# Side-chain swaps in an antibody Fv against the exodeoxyribonuclease 7 small subunit

The starting design was an antibody Fv modelled on a mostly helical surface of the bacterial exodeoxyribonuclease 7 small subunit. All structures and binding effects described here were predicted by computation, and none was measured experimentally.

Target sequence: MKFEDGLKKLENIVKTLDDGKIPLDEALNLFKEGLALTKELSKRLDEIEKKVEILIKKEDDVIEKKPFLQEE

Starting design: VH: QVQLVQSGAEVKKPGSSVKVSCKASGYTSKLFLMHWVRQAPGQGLEWMGVISPGDGETDYNQRFKGRVTITADESTSTAYMELSSLRSEDTAVYYCARSLALLPYFLYWGQGTLVTVSS VL: DIVMTQTPLSLSVTPGQPASISCRSSRSLLDDFNMNNLHWYLQKPGQSPQLLIYKASDQQIGVPDRFSGSGSGTDFTLKISRVEAEDVGVYYCSQSLEYPITFGQGTKLEIK

The prefixes H: and L: mark the binder's heavy and light chains, and target residues have no prefix. Numbering is sequential along each chain.

CDR-H3 laid its leucines across a surface that included I13, E26 and L30, while H:R98 formed a salt bridge with E26. CDR-H1 touched T16, K21 and I22. CDR-L1 reached M1, L37 and E40, and residues in and beside CDR-L2 made polar contacts with N29 and E33. Each mutant was made from, and compared with, the baseline: the best design up to that point.

## H:Y108L and L:K55E

H:Y108 hydrogen-bonded to D25 and lay against E26, and L:K55 formed a salt bridge with E33 near the like-charged K9. Swapping both was predicted to be strongly deleterious, and no reliable complex emerged. Leucine lacks the bonding hydroxyl and glutamate would probably repel E33, so either could have been responsible.

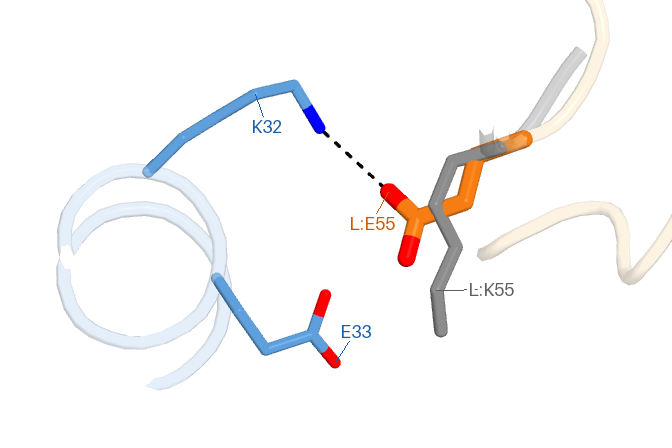
L:K55E beside K32 and E33, with the old side chain in gray, the new one in orange and target residues in blue. Dashes in these pictures mark polar contacts in a single prediction; some don't hold up in repeat predictions, and the text doesn't count them.

## L:N34L and L:I61L

L:N34 hydrogen-bonded to E40, and L:I61 touched D25. The double leucine mutant was predicted to be neutral and was not kept. Both leucines touched the same partners, but the hydrogen bond was lost, as was the contact of L:F33 with M1. Neither interaction appeared essential.

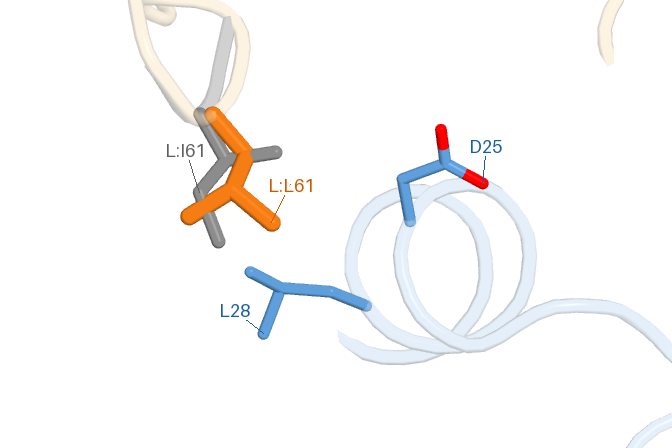
L:I61L with D25 and L28.

## H:Y108F and L:F33D

This mutant removed the hydroxyl from H:Y108, the partner of D25, and put aspartate at L:F33, which covered M1, G6 and L37. By the model, it was far less likely to bind. Its placement was uncertain, but a lost hydrogen bond and a charge on a nonpolar patch were both plausible causes.

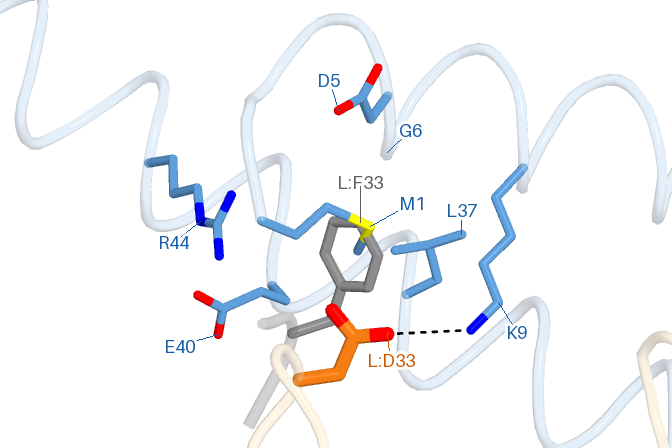
L:F33D among target residues including M1, G6 and L37.

## H:L103F and H:Y105F

Phenylalanine replaced H:L103, which rested on N29, L30 and E33, and H:Y105, which only grazed N29. The predicted effect was strongly deleterious, with no dependable binding geometry. A ring may have been too bulky at H:103, although the missing H:Y105 hydroxyl could also have mattered.

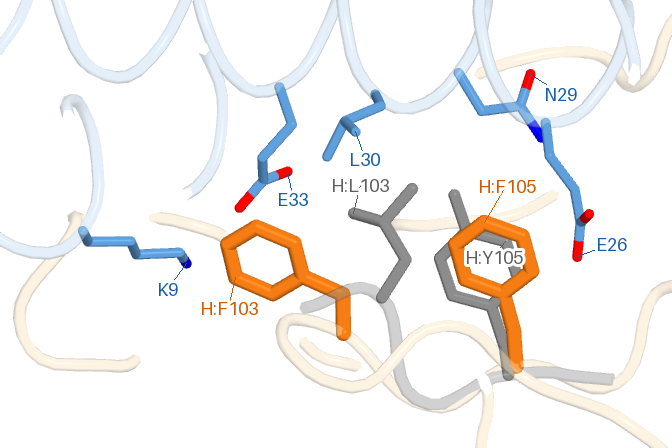
H:L103F and H:Y105F laid onto the baseline pose, near N29, L30 and E33.

## H:L100Y and H:L103I

H:L100 contacted E26 and L30, next to H:L103 on N29, L30 and E33. Tyrosine and isoleucine at these positions made binding much less likely in the model, which could not place the Fv with confidence. This part of the loop may have required the size and shape of leucine.

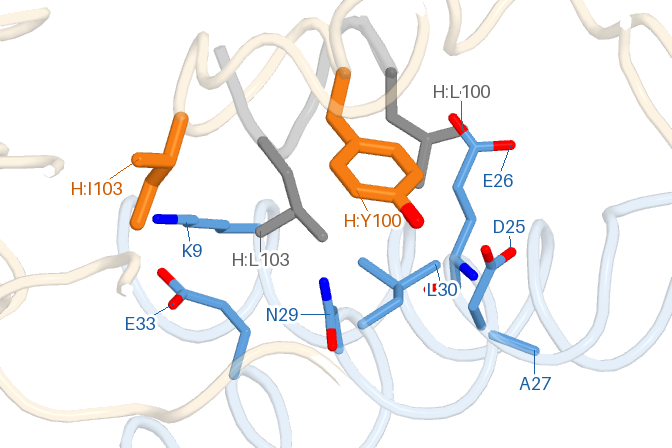
H:L100Y and H:L103I superimposed on the baseline pose, near E26, N29, L30 and E33.

## H:L31Q and H:L107I

H:L31 leaned on T16, and H:L107 on D25 and E26. The swaps were predicted to be beneficial, and this mutant became the baseline. H:Q31 still touched T16, whereas H:I107 only brushed D25, E26 and N29. Nearby, H:Y105 gained a hydrogen bond to N29, H:Y108 reached P23, and H:L100 exchanged L30 for I22. The gain could have come from a resettled CDR-H3 or from a polar neighbour for T16.

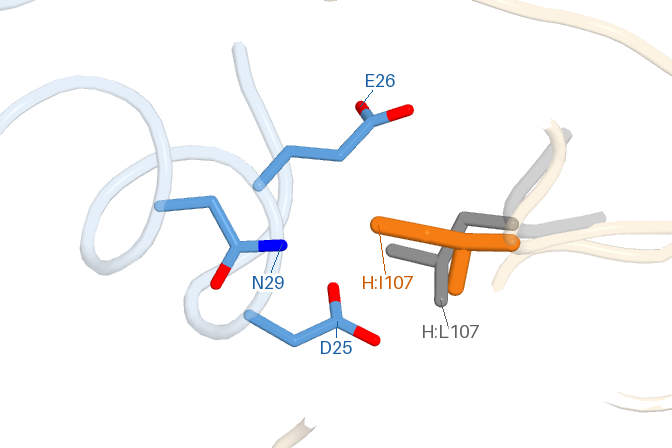
H:L107I with D25, E26 and N29.

## H:Y27R and L:F33V

In the new baseline, H:Y27 lay along K21, I22 and P23, and L:F33 against D5, G6 and L37. Replacing these rings was predicted to be deleterious. H:R27 instead hydrogen-bonded to the G20 backbone, and L:V33 touched M1. L:N34 lost its bond to E40, and L:M35 its contact with L37. The loss of broad aromatic packing at either site was a likely cause.

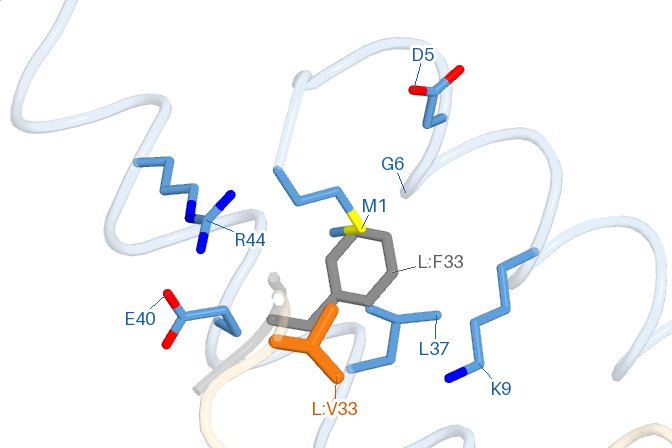
L:F33V with target residues including M1, D5, G6 and L37.

## H:G54A and H:L102D

H:G54 had no stable target contact, while H:L102 touched N12, I13 and L30. The mutant was about as likely to bind as the baseline, by the model, and was set aside. H:D102 stayed against I13 and formed a salt bridge with K9, which was no longer close to L:K55. L:D58 paired with K32, and H:L103 traded E33 for E26. Better charge pairing may have offset reduced nonpolar packing.

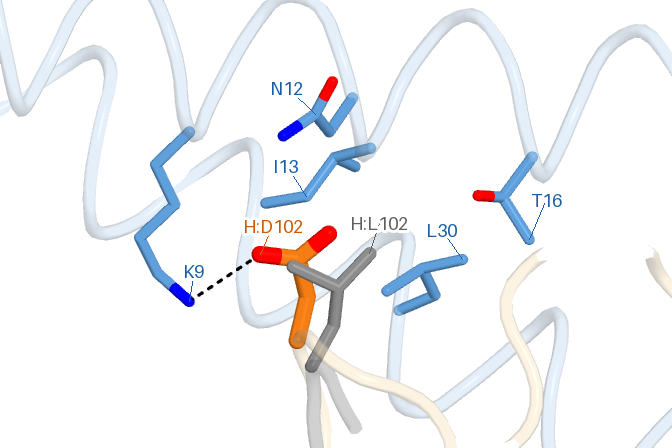
H:L102D with K9, N12, I13, T16 and L30.

## H:K30D and H:L102D

Aspartate replaced both H:K30, which had no steady partner, and H:L102, on N12, I13 and L30. The prediction was neutral, leaving the baseline unchanged. H:D102 again paired with K9 and touched I13, this time also hydrogen-bonding to N12. The exchange of packing for polar contacts again seemed roughly even.

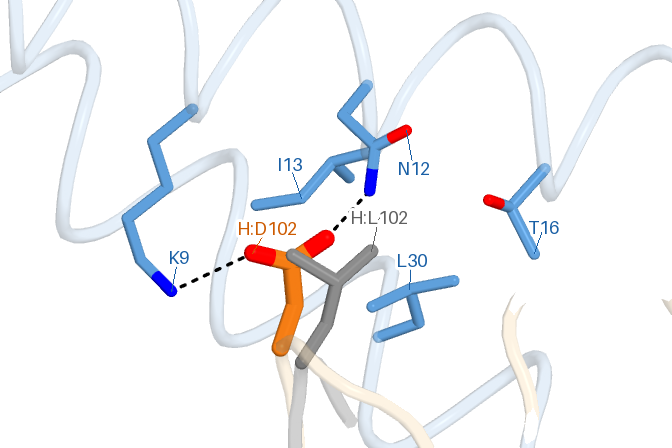
H:L102D and its surroundings, including K9, N12 and I13.

## H:L100F and L:F33N

H:L100 sat against I22 and E26, and L:F33 against D5, G6 and L37. Together the swaps were predicted to be highly deleterious, and the model settled on no trustworthy arrangement. Crowding at H:100 and lost ring packing at L:33 both fitted earlier mutants, but neither was isolated.

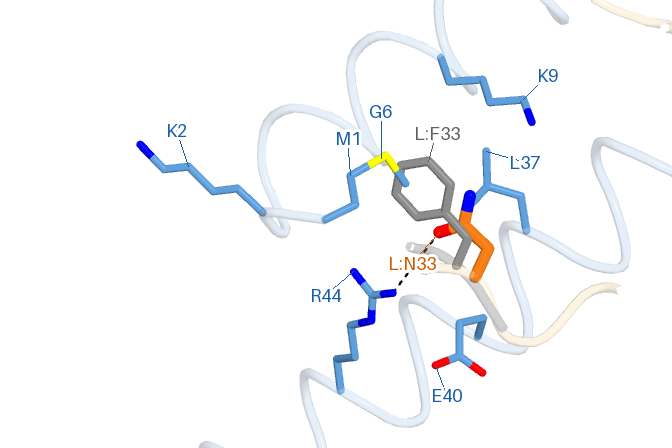
L:F33N near target residues including M1, G6, K9 and L37.

## H:R98H and H:Y105S

H:R98 supplied the salt bridge to E26, and H:Y105 a hydrogen bond to N29. By the model, this mutant was less likely to bind. H:H98 hydrogen-bonded to E26 and touched P23, while H:S105 made no lasting contact. H:L100 regained L30, and H:L103 lost E33. Histidine, being mostly uncharged, may have substituted poorly for arginine, and serine was probably too short to reach N29.

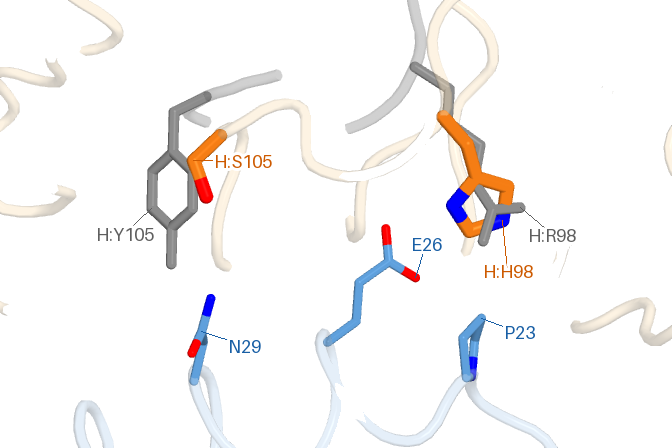
H:R98H and H:Y105S with P23, E26 and N29.

## H:F32L and H:L102D

H:F32 only skimmed I22, P23 and E26, while H:L102 touched N12, I13 and L30. This combination was predicted to be beneficial and became the baseline. H:L32 had no steady contact, and H:D102 paired with K9 while touching I13. H:T28 gained a backbone-to-backbone hydrogen bond with K21, H:Y108 packed against D25, and H:L103 traded E33 for E26. Since H:L102D had appeared in neutral mutants, the smaller H:L32 may have helped by letting CDR-H1 settle, but neither swap was tested alone.

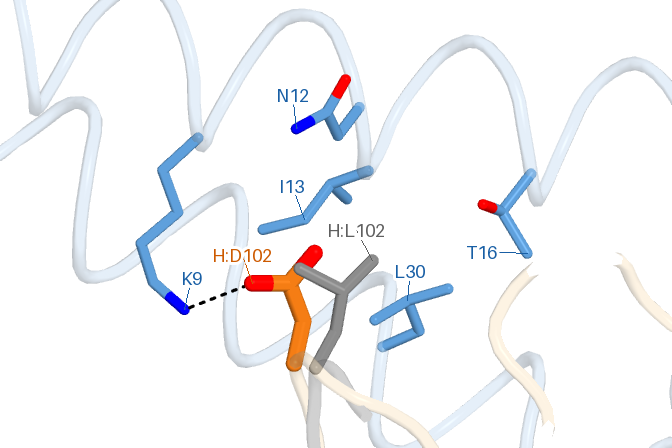
H:L102D shown with K9, I13, L30 and neighbouring target residues.

## H:S52A and H:A101K

Neither H:S52 nor H:A101 consistently touched the target. Their swaps were predicted to be neutral and were not retained. The new side chains also found no partner, which probably explained the result.

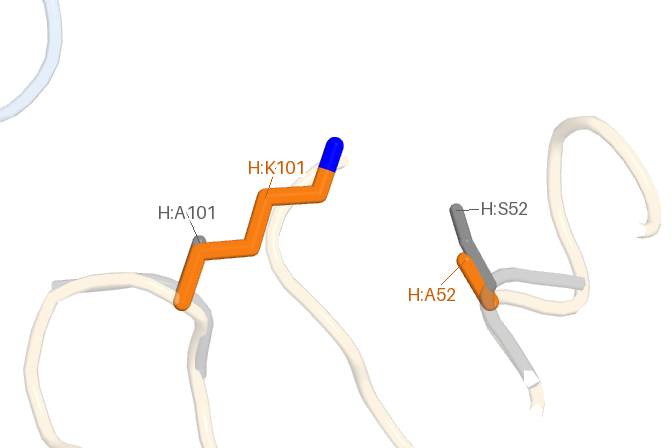
H:S52A and H:A101K, with no target residue near enough to draw.

## H:E57D and H:A101K

H:E57, like H:A101, lacked a stable contact. Swapping both left the modelled likelihood of binding about the same, and the baseline stood. Neither the shorter acid nor the lysine engaged the target.

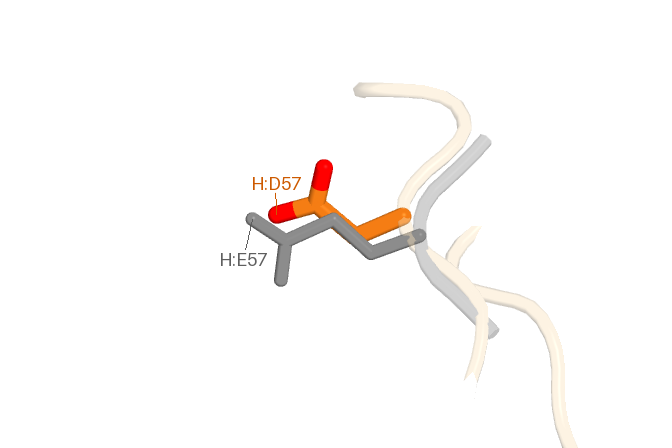
H:E57D, with no target residue in drawing range.

## H:M34I and L:Q59R

H:M34 and L:Q59 belonged to CDRs but made no persistent target contact. The model predicted a neutral effect, and neither swap was carried forward. Isoleucine and arginine likewise stayed out of the interface.

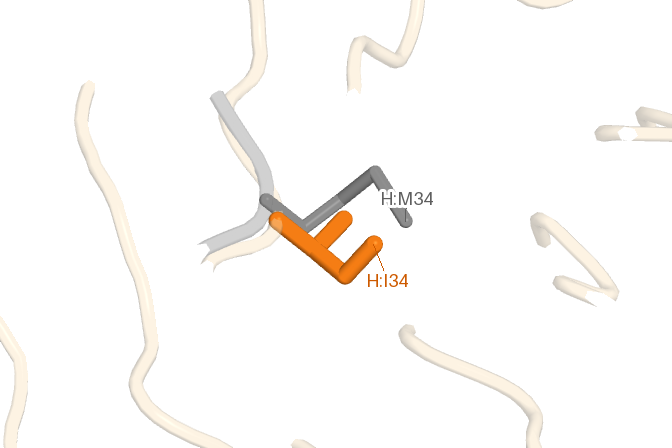
H:M34I, with no target residue close enough to show.

## H:K30D and H:E57D

Aspartate replaced H:K30 and H:E57, both without steady partners. This mutant was predicted to be neutral and was not adopted. H:D57 remained unengaged, H:D30 lay near the like-charged D19, and H:Q31 lost a hydrogen bond that it made to T16 in the baseline. These changes apparently cost little.

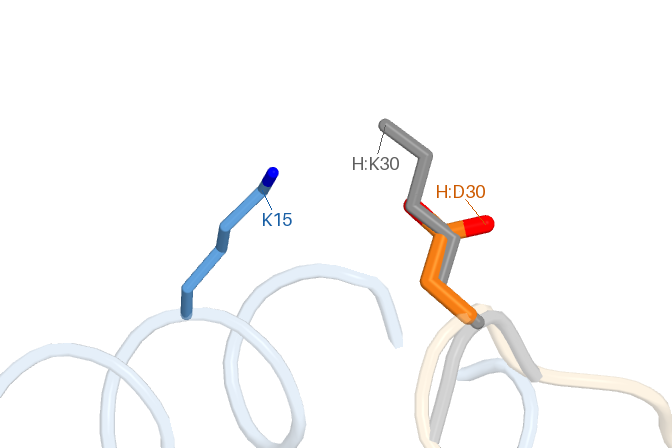
H:K30D with K15.

## The final design

The best design carried H:L31Q, H:F32L, H:L102D and H:L107I. By the model, it was more likely to bind than the starting design, although its interface was predicted with only moderate confidence.

Final design: VH: QVQLVQSGAEVKKPGSSVKVSCKASGYTSKQLLMHWVRQAPGQGLEWMGVISPGDGETDYNQRFKGRVTITADESTSTAYMELSSLRSEDTAVYYCARSLADLPYFIYWGQGTLVTVSS VL: DIVMTQTPLSLSVTPGQPASISCRSSRSLLDDFNMNNLHWYLQKPGQSPQLLIYKASDQQIGVPDRFSGSGSGTDFTLKISRVEAEDVGVYYCSQSLEYPITFGQGTKLEIK

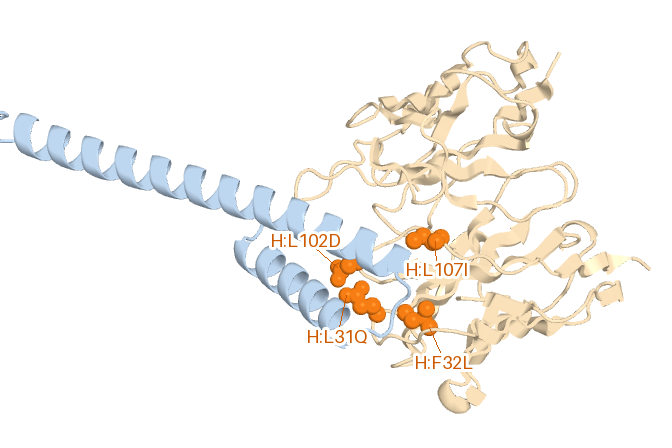
The final complex, with the target in pale blue, the binder in pale orange and side chains that differ from the start as orange spheres.

## What the predictions favored

Because swaps came in pairs, preferences at single positions remained inferences. The predictions favored complementary partners for the target's charged and polar residues: arginine at H:98 for E26, lysine at L:55 for E33, and tyrosines at H:108 and H:105 for D25 and N29. For packing, they favored leucines at H:100 and H:103, with aromatic rings at H:27 along K21 to P23 and at L:33 over G6 and L37.

Gains came from glutamine at H:31 together with isoleucine at H:107, and from leucine at H:32 together with aspartate at H:102, opposite K9. Swaps confined to positions without contacts offered no predicted benefit. The changes to avoid, by the model, were bulky rings at H:100 or H:103, small or polar replacements for L:F33, and removal of the polar partners of D25, E26 and E33.